# Tuning a nanobody against a DUF952 protein

A tryptophan on a helix is the landmark of this site on a DUF952 domain-containing protein from Chloroflexota. Beside it runs a strand offering hydrophobic side chains, an arginine and backbone groups available for hydrogen bonding. The binder is a 126-residue nanobody, numbered sequentially rather than by an antibody scheme. Every structure here, and every gain or loss in binding, is computed rather than measured.

Target sequence: MNSKPQKILHVTTSKIWNQFQSLPFYETESLKNEGFIHNCTKGQLLNVIGRHFSSHQALILLEIETAKLKSPLLMEESYPNDWYPHIYGRLNKDAITRVIPIEADSFGSFILPDNL

Starting nanobody: QVQLVESGGGLVQAGGSLRLSCAASGRTSSINSMGWFRQAQGKEREFVATILLSIGLTYYTNSVKGRFTISRDDATNTVYLQMNSLKPEDTAIYYCAALVGTRNELSRDPDAYDYWGQGTQVTVSS

Modelled complex:
């Protein structure tokens, strides 16, 4: 694809995020199992939550500035005509600009902050 | 509307420890997160650590990992920075910052923060 987004989002939990508090990097099971960390653009976020996090009541968003990544970022076609950002390596924590908790409402739907 | 007062700075030898405190007063119920930034002479203000007051979620810059701990005391509206294994490169003015209103987030960007303390000097000698 022709351009990389300036910002991408990673969906995680406070439990996973807390495991990396004393480390200079963040990583996921997918890095070990698939070779990359899954991310999304802000427009893809609700689809990611619905697909993979529908049973969660609370999640953490990591806002990532792609220019600060030390691992390769590839935009890959995970679904027809739907390209997702994949980080091939550990996520250096200094590329994370914001850490944003989100919560599901009483119907299980997540309300996204206005300033994503 | 929110006032922040840092304390606990001083001169310490390398390998030593200091505990910084930041007491918040005024309209403290509006504070979502508080954090620590530092500025060494001739350098820009840099992010150190931040904590979300509602749930205790924390975020640290890489250079202080495992050495610094941010914590809160809800009863006194006070946030602490426990600094262990101090190095000469930790020498800086340390500033407390608060993010208020509807922004329920942790940010490493100093421009995101609404209120700042006066700063407290930390000097680490070799």
């Amino acid at each position: 694809m022709n351009s990389k987004p300036q910002k991408i989002l990673h969906v995680t939990t406070s439990k996973i995020w807390n495991q990396f508090q004393s480390l200079p990097f963040y990583e996921t099971e997918s890095l070990k199992n698939e070779g990359f960390i899954h991310n999304c653009t802000k427009g893809q976020l609700l689809n990611v939550i619905g697909r993979h996090f529908s049973s969660h009541q609370a999640l953490i968003l990591l806002e990532i500035e792609t220019a600060k990544l030390k691992s390769p970022l590839l935009m890959e076609e995970s679904y027809p005509n739907d390209w997702y950002p994949h980080i091939y390596g550990r996520l250096n924590k200094d590329a994370i600009t914001r850490v944003i908790p989100i919560e599901a409402d009483s119907f299980g739907s997540f309300i996204l902050p206005d300033n994503l | 509307q929110v006032q922040l007062v840092e304390s606990g700075g001083g001169l310490v030898q390398a390998g030593g420890s200091l505990r910084l405190s930041c007491a918040a007063s005024g309209r403290t119920s509006s504070i979502n997160s508080m954090g620590w930034f530092r500025q060494a002479q001739g350098k820009e203000r840099e992010f150190v650590a931040t904590i979300l007051l509602s749930i205790g979620l924390t975020y640290y810059t890489n250079s202080v990992k495992g050495r610094f701990t941010i914590s809160r005391d809800d009863a006194t509206n006070t946030v602490y920075l426990q600094m262990n294994s101090l190095k000469p490169e930790d020498t800086a003015i340390y500033y407390c910052a608060a993010l208020v209103g509807t922004r329920n987030e942790l940010s490493r960007d100093p421009d995101a923060y609404d209120y700042w303390g006066q700063g407290t000097q930390v000097t680490v000698s070799s």

Initially, the binder's CDR2 covers target Trp17 with Leu57 and Tyr59, while its CDR3 follows the target strand from Thr97 to Val99. Each candidate makes several replacements in the template, meaning the best design so far.

1. The L57I+N104H variant, set against the starting design, is a stronger predicted binder. In CDR2, Leu57 rests against target Trp17 and Ile60, whereas isoleucine only grazes Ser14, Asn18, Ile60 and Val99. In CDR3, His104 brushes target Ile100 and Pro101 just as asparagine does, and binder Thr58 loses its backbone hydrogen bond to target Gln21. These contacts do not explain the gain, but this candidate becomes the template.

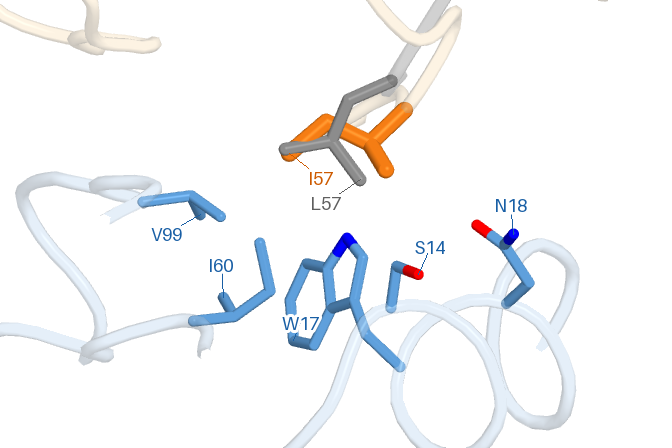
L57I near target Trp17, Ile60 and Val99, with the old side chain gray, the new one orange and target residues blue. The close-ups each come from a single predicted structure, whose polar contacts are dashed; some don't hold up in repeat predictions, and the text doesn't count them.

2. Carrying I57L+R108H, the binder forms a far weaker predicted interaction than the template, with no reliable placement on the target. Arg108 in CDR3 lies against target Asp94 and Thr97 and bonds backbone to backbone with Thr97. Since the starting design accommodates Leu57, the shorter, mostly neutral histidine is the likelier culprit.

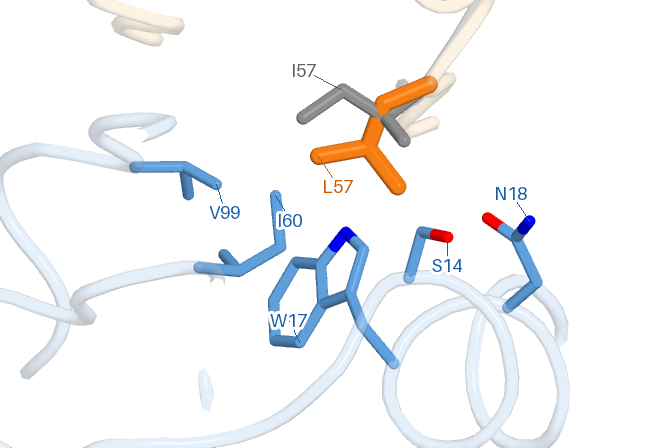
I57L beside target Trp17, Ile60 and Val99.

3. With L52I+L106G+S107I+R108K installed, the binder is expected to prove far inferior, and its position becomes uncertain. In the template, Leu52 of CDR2 touches target Pro101, while Leu106, Ser107 and Arg108 line the target strand. Glycine removes the side chain covering target Val99 and may loosen the backbone pairing there, though any of the four changes could contribute.

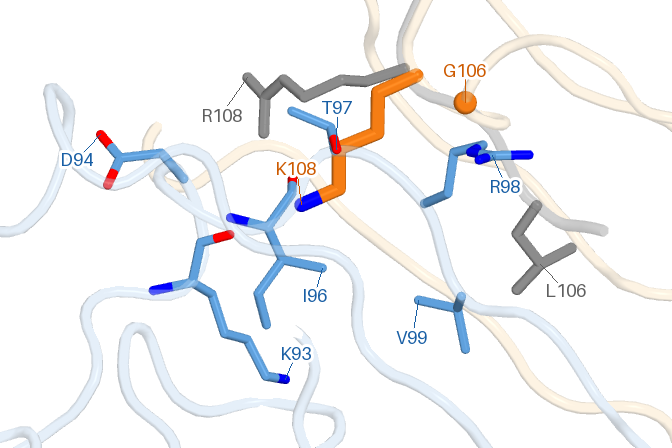
R108K and L106G, overlaid on the template's pose, along target Asp94, Thr97 and Val99.

4. The S29F+I57L+L99K+H104N variant is a weaker predicted binder than the template. Binder positions 29 (CDR1) and 99 (CDR3) make no lasting target contact before or after. Leu57 now presses on target Ile60, Val99 and Pro101, Asn104 and Ile55 also meet Pro101, and binder Arg103 trades its proximity to target Arg98 for a salt bridge with Asp114. However, binder Leu106 loses its packing against target Val99, and Asn62 its hydrogen bond to the target's Pro24 backbone. The remote replacements may be reshaping the loops.

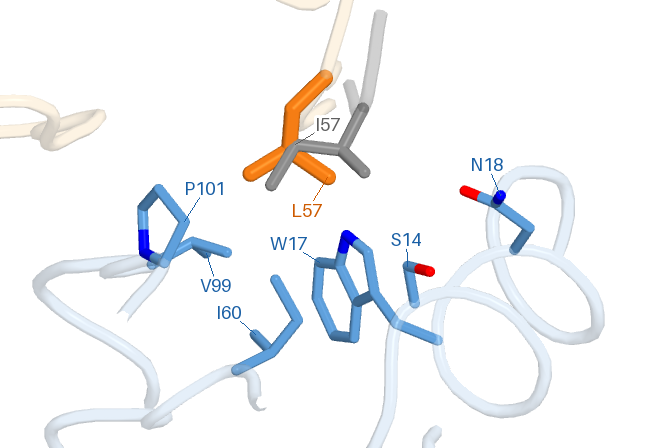
I57L with target Ile60, Val99 and Pro101.

5. Carrying I57V+Y59I+L106T+S107A, the binder engages the target far more weakly in the model and finds no dependable orientation. Tyr59 normally nestles against target Trp17, Ile96 and Val99 while hydrogen bonding to the backbone of Lys93 and Ile96. Isoleucine offers neither ring nor hydroxyl, and the other replacements all shrink side chains, so the hydrophobic patch is probably left poorly covered.

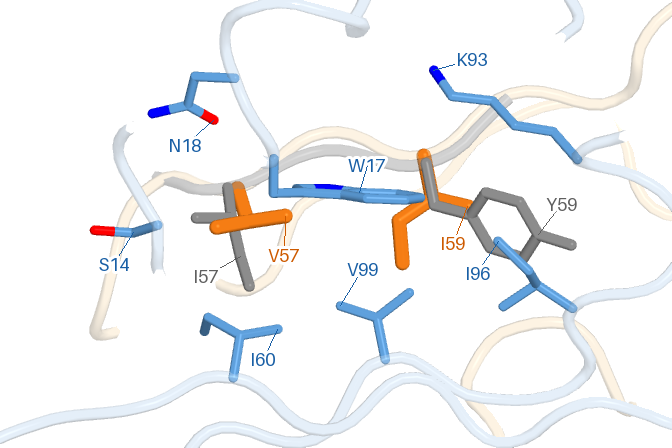
Y59I and I57V, overlaid on the template's pose, near target Trp17, Lys93, Ile96 and Val99.

6. With T58S+L106Q installed, predicted binding is far poorer and the complex is ill defined. Serine keeps the hydroxyl with which Thr58 can bond to target Gln21, but lacks a methyl group that may steady it. Glutamine puts a polar amide where Leu106 meets target Val99. That looks the harsher change, although neither is tested alone.

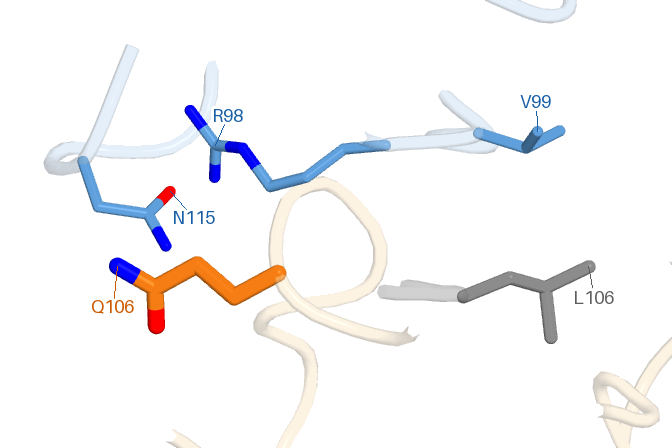
L106Q, overlaid on the template's pose, beside target Arg98 and Val99.

7. The L52I+I57Q+H104M+E105M variant is a far weaker predicted binder, with no convincing fit. Glu105 in CDR3 forms a salt bridge with target Arg98 and a hydrogen bond with Asn115, and methionine is suited to neither. Gln57 also brings polarity near target Ile60 and Val99, while the changes at 52 and 104 alter the surface facing target Pro101.

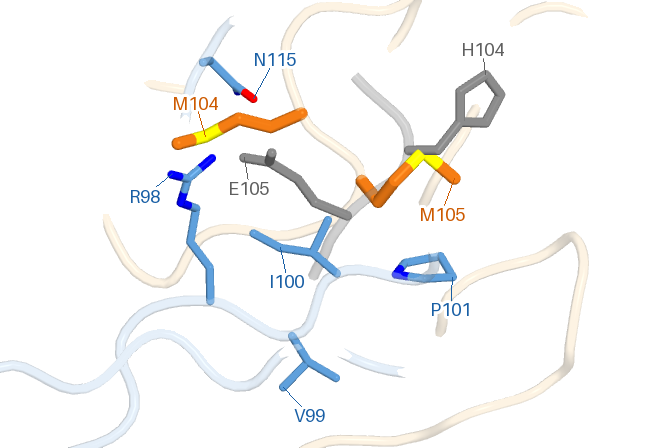
E105M and H104M, overlaid on the template's pose, near target Arg98, Pro101 and Asn115.

8. Carrying I57L+R103I+E105T+P110E, the binder forms a much weaker modelled interaction and cannot be placed with confidence. Replacing Arg103 removes a positive charge near target Arg98, which should help, but Thr105 gives up the salt bridge to that same arginine. Binder Pro110 has no persistent target contact, though its ring may brace CDR3.

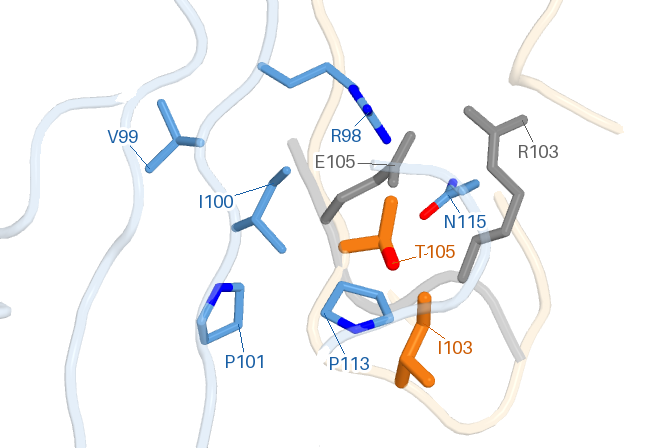
E105T and R103I, overlaid on the template's pose, around target Arg98 and Asn115.

9. With T58D+R108K installed, the binder is predicted to be far inferior, and its docking is unresolved. Aspartate introduces a charge where Thr58 bonds to target Trp17 and Gln21. Lysine preserves the charge of Arg108 but lacks its flat guanidinium group, which may matter for lying against target Asp94 and Thr97.

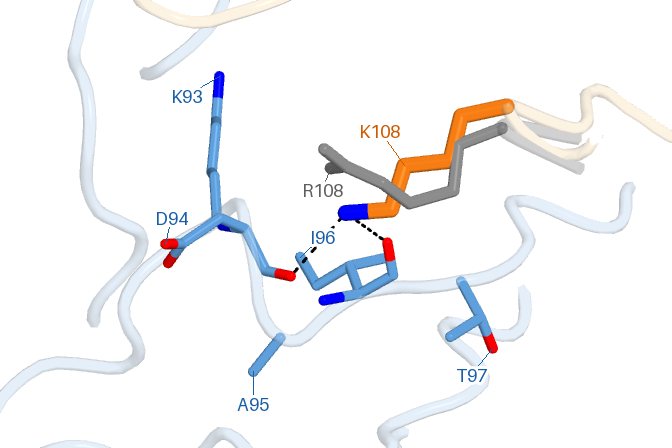
R108K next to target Asp94 and Thr97.

10. The L52Y+H104N variant is a much weaker predicted binder, without a settled binding mode. Both positions face target Pro101. Asn104 is already accommodated in the starting design, so suspicion falls on tyrosine, whose ring may be too bulky for the space Leu52 fills.

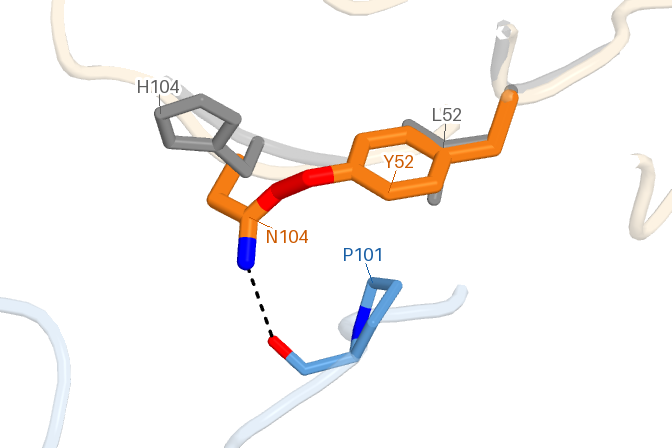
H104N and L52Y beside target Pro101.

11. Carrying I57L+H104N+S107T+D109L, the binder forms a stronger predicted interaction than the template. Leu57 sits against target Trp17, Ile60 and Val99, and Asn104 still only skims Ile100 and Pro101. Where Ser107 lightly touches target Thr97 and Arg98, threonine hydrogen bonds to the Thr97 backbone, perhaps because its branched side chain holds the hydroxyl in place. Position 109 has no steady contact either way, and binder Asn62 and Lys65 lose a hydrogen bond and packing, respectively, with target Pro24. The new bond is a plausible contributor but is not isolated. This candidate becomes the template.

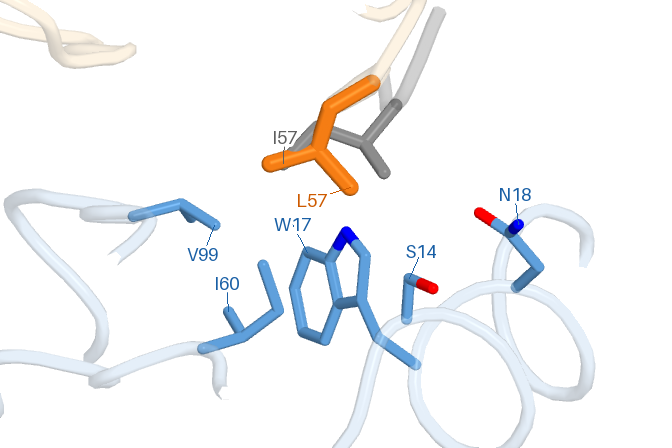
I57L among target Trp17, Ile60 and Val99.

12. With L57G+E105Q installed, the binder is expected to fall far below the new template, and its placement is unreliable. Glycine strips away the side chain covering target Trp17, Ile60 and Val99. Glutamine retains the shape of Glu105 but cannot form a salt bridge with target Arg98. Either loss could be responsible.

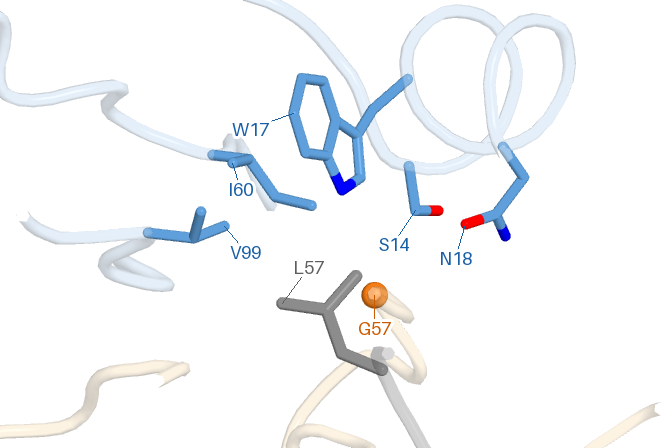
L57G near target Trp17, Ile60 and Val99.

13. The Y59W+N104Y+L106E+T107I variant is a far weaker predicted binder, with no clear orientation. Trp59 and Ile107 lack the hydroxyls that reach the target backbone in the template. Glu106 places a charge against target Val99, and Tyr104 adds bulk near Pro101, leaving several possible causes.

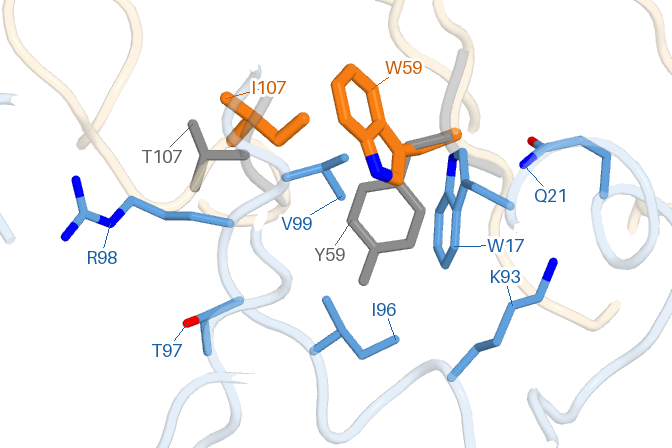
Y59W and T107I, overlaid on the template's pose, near target Trp17, Ile96 and Thr97.

14. Carrying Y59F+L106R, the binder interacts far more weakly in the prediction and has no well-defined seat. Phenylalanine keeps the ring but cannot hydrogen bond to the backbone of target Lys93 and Ile96. Arg106 brings positive charge onto target Val99, next to Arg98, so the hydroxyl's own worth remains unknown.

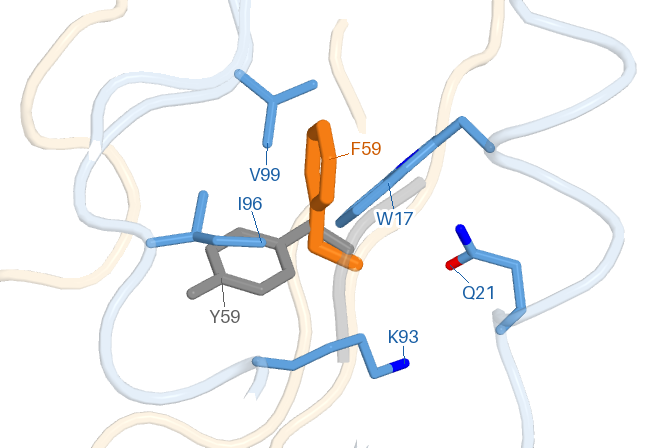
Y59F facing target Trp17, Lys93, Ile96 and Val99.

15. With L52P+T58V+N104F+T107A installed, the modelled binder proves far inferior, and the complex is uncertain. Val58 and Ala107 remove the hydroxyls that bond to target Gln21 and Thr97. Near target Pro101, Pro52 may distort CDR2 and Phe104 may crowd the interface.

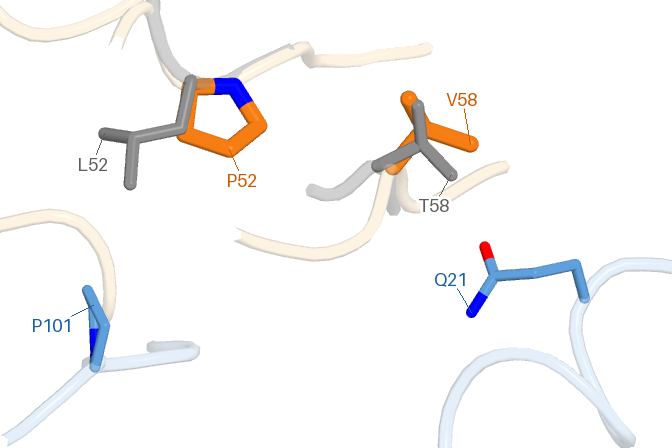
T58V and L52P, overlaid on the template's pose, with target Gln21 and Pro101.

16. The I55L+N104S variant is a far weaker predicted binder, although it does keep a defined position. Leu55 in CDR2 and Ser104 both settle against target Pro101, which their predecessors only graze, while binder Leu57 loses contact with target Ile60. Leaning toward the proline may pull CDR2 off its patch, but the contacts hardly explain so large a drop.

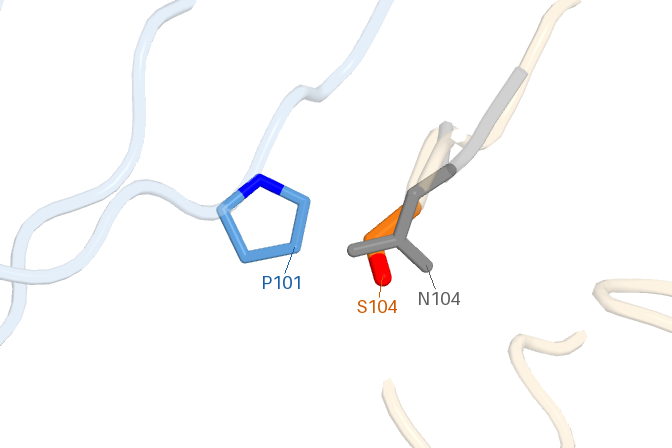
N104S beside target Pro101.

17. Carrying R103M+L106K, the binder forms a far weaker predicted interaction, with no trustworthy arrangement. Methionine removes the like charge near target Arg98, but lysine introduces another nearby and replaces the leucine covering target Val99. Any benefit at 103 may be masked.

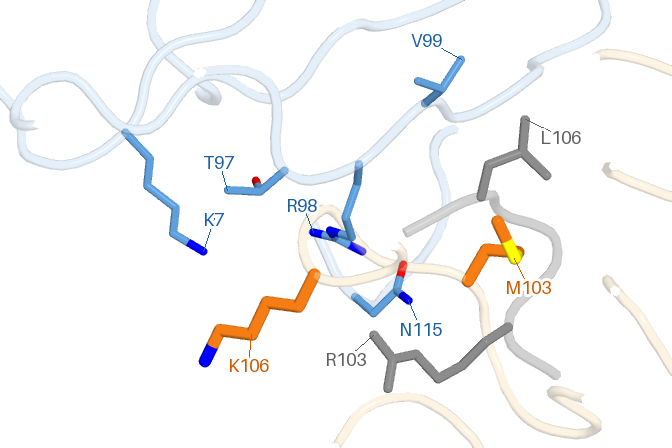
R103M and L106K, overlaid on the template's pose, near target Arg98 and Val99.

18. With L57F+R103D+L106E+T107N installed, the binder is expected to be far inferior and again lacks a credible fit. Asp103 could in principle attract target Arg98, but Glu106 sets a charge against Val99. Phe57 may overfill the space beside target Trp17, and Asn107 may miss the bond to the Thr97 backbone.

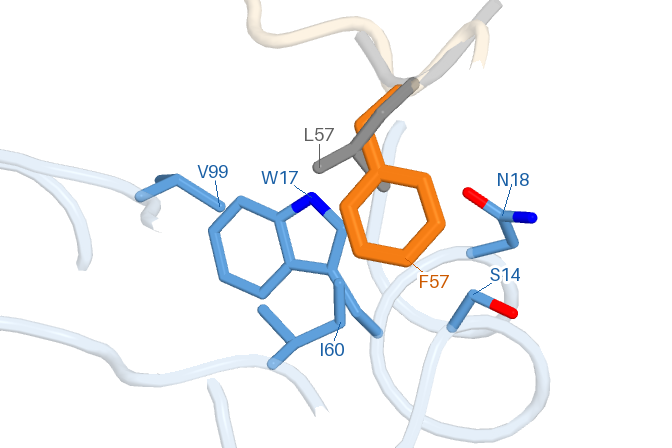
L57F, overlaid on the template's pose, near target Trp17, Ile60 and Val99.

Candidate 11 is the best design overall, with a confidently modelled interface and far better predicted binding than the start. Because positions 57 and 104 have reverted, it differs from the start only by S107T+D109L, and the credit belongs to that pair jointly.

Final nanobody: QVQLVESGGGLVQAGGSLRLSCAASGRTSSINSMGWFRQAQGKEREFVATILLSIGLTYYTNSVKGRFTISRDDATNTVYLQMNSLKPEDTAIYYCAALVGTRNELTRLPDAYDYWGQGTQVTVSS

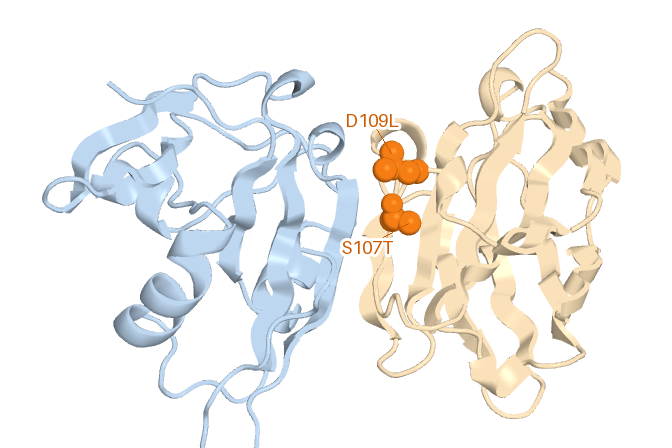
The final complex, with the target pale blue, the binder pale orange and the side chains that differ from the start as orange spheres.

The predictions favor a binder that covers the target's hydrophobic patch while pairing with its strand. In CDR2, that means Leu52 against target Pro101, leucine or isoleucine at 57 near Ile60 and Val99, Thr58 bonding to Trp17 and Gln21, and Tyr59 supplying both a ring and a hydroxyl. In CDR3, they favor acidic Glu105 facing target Arg98, hydrophobic Leu106 on Val99, and Thr107 and Arg108 along Thr97, accompanied by Leu109.

They disfavor designs that put glycine, polar or charged residues at binder position 106, neutralize 105, replace Arg108 or remove the hydroxyls at 58, 59 and 107. Extra packing on target Pro101 brings no predicted gain in the candidates that add it. Since every candidate combines replacements, these preferences are inferences from patterns across the designs.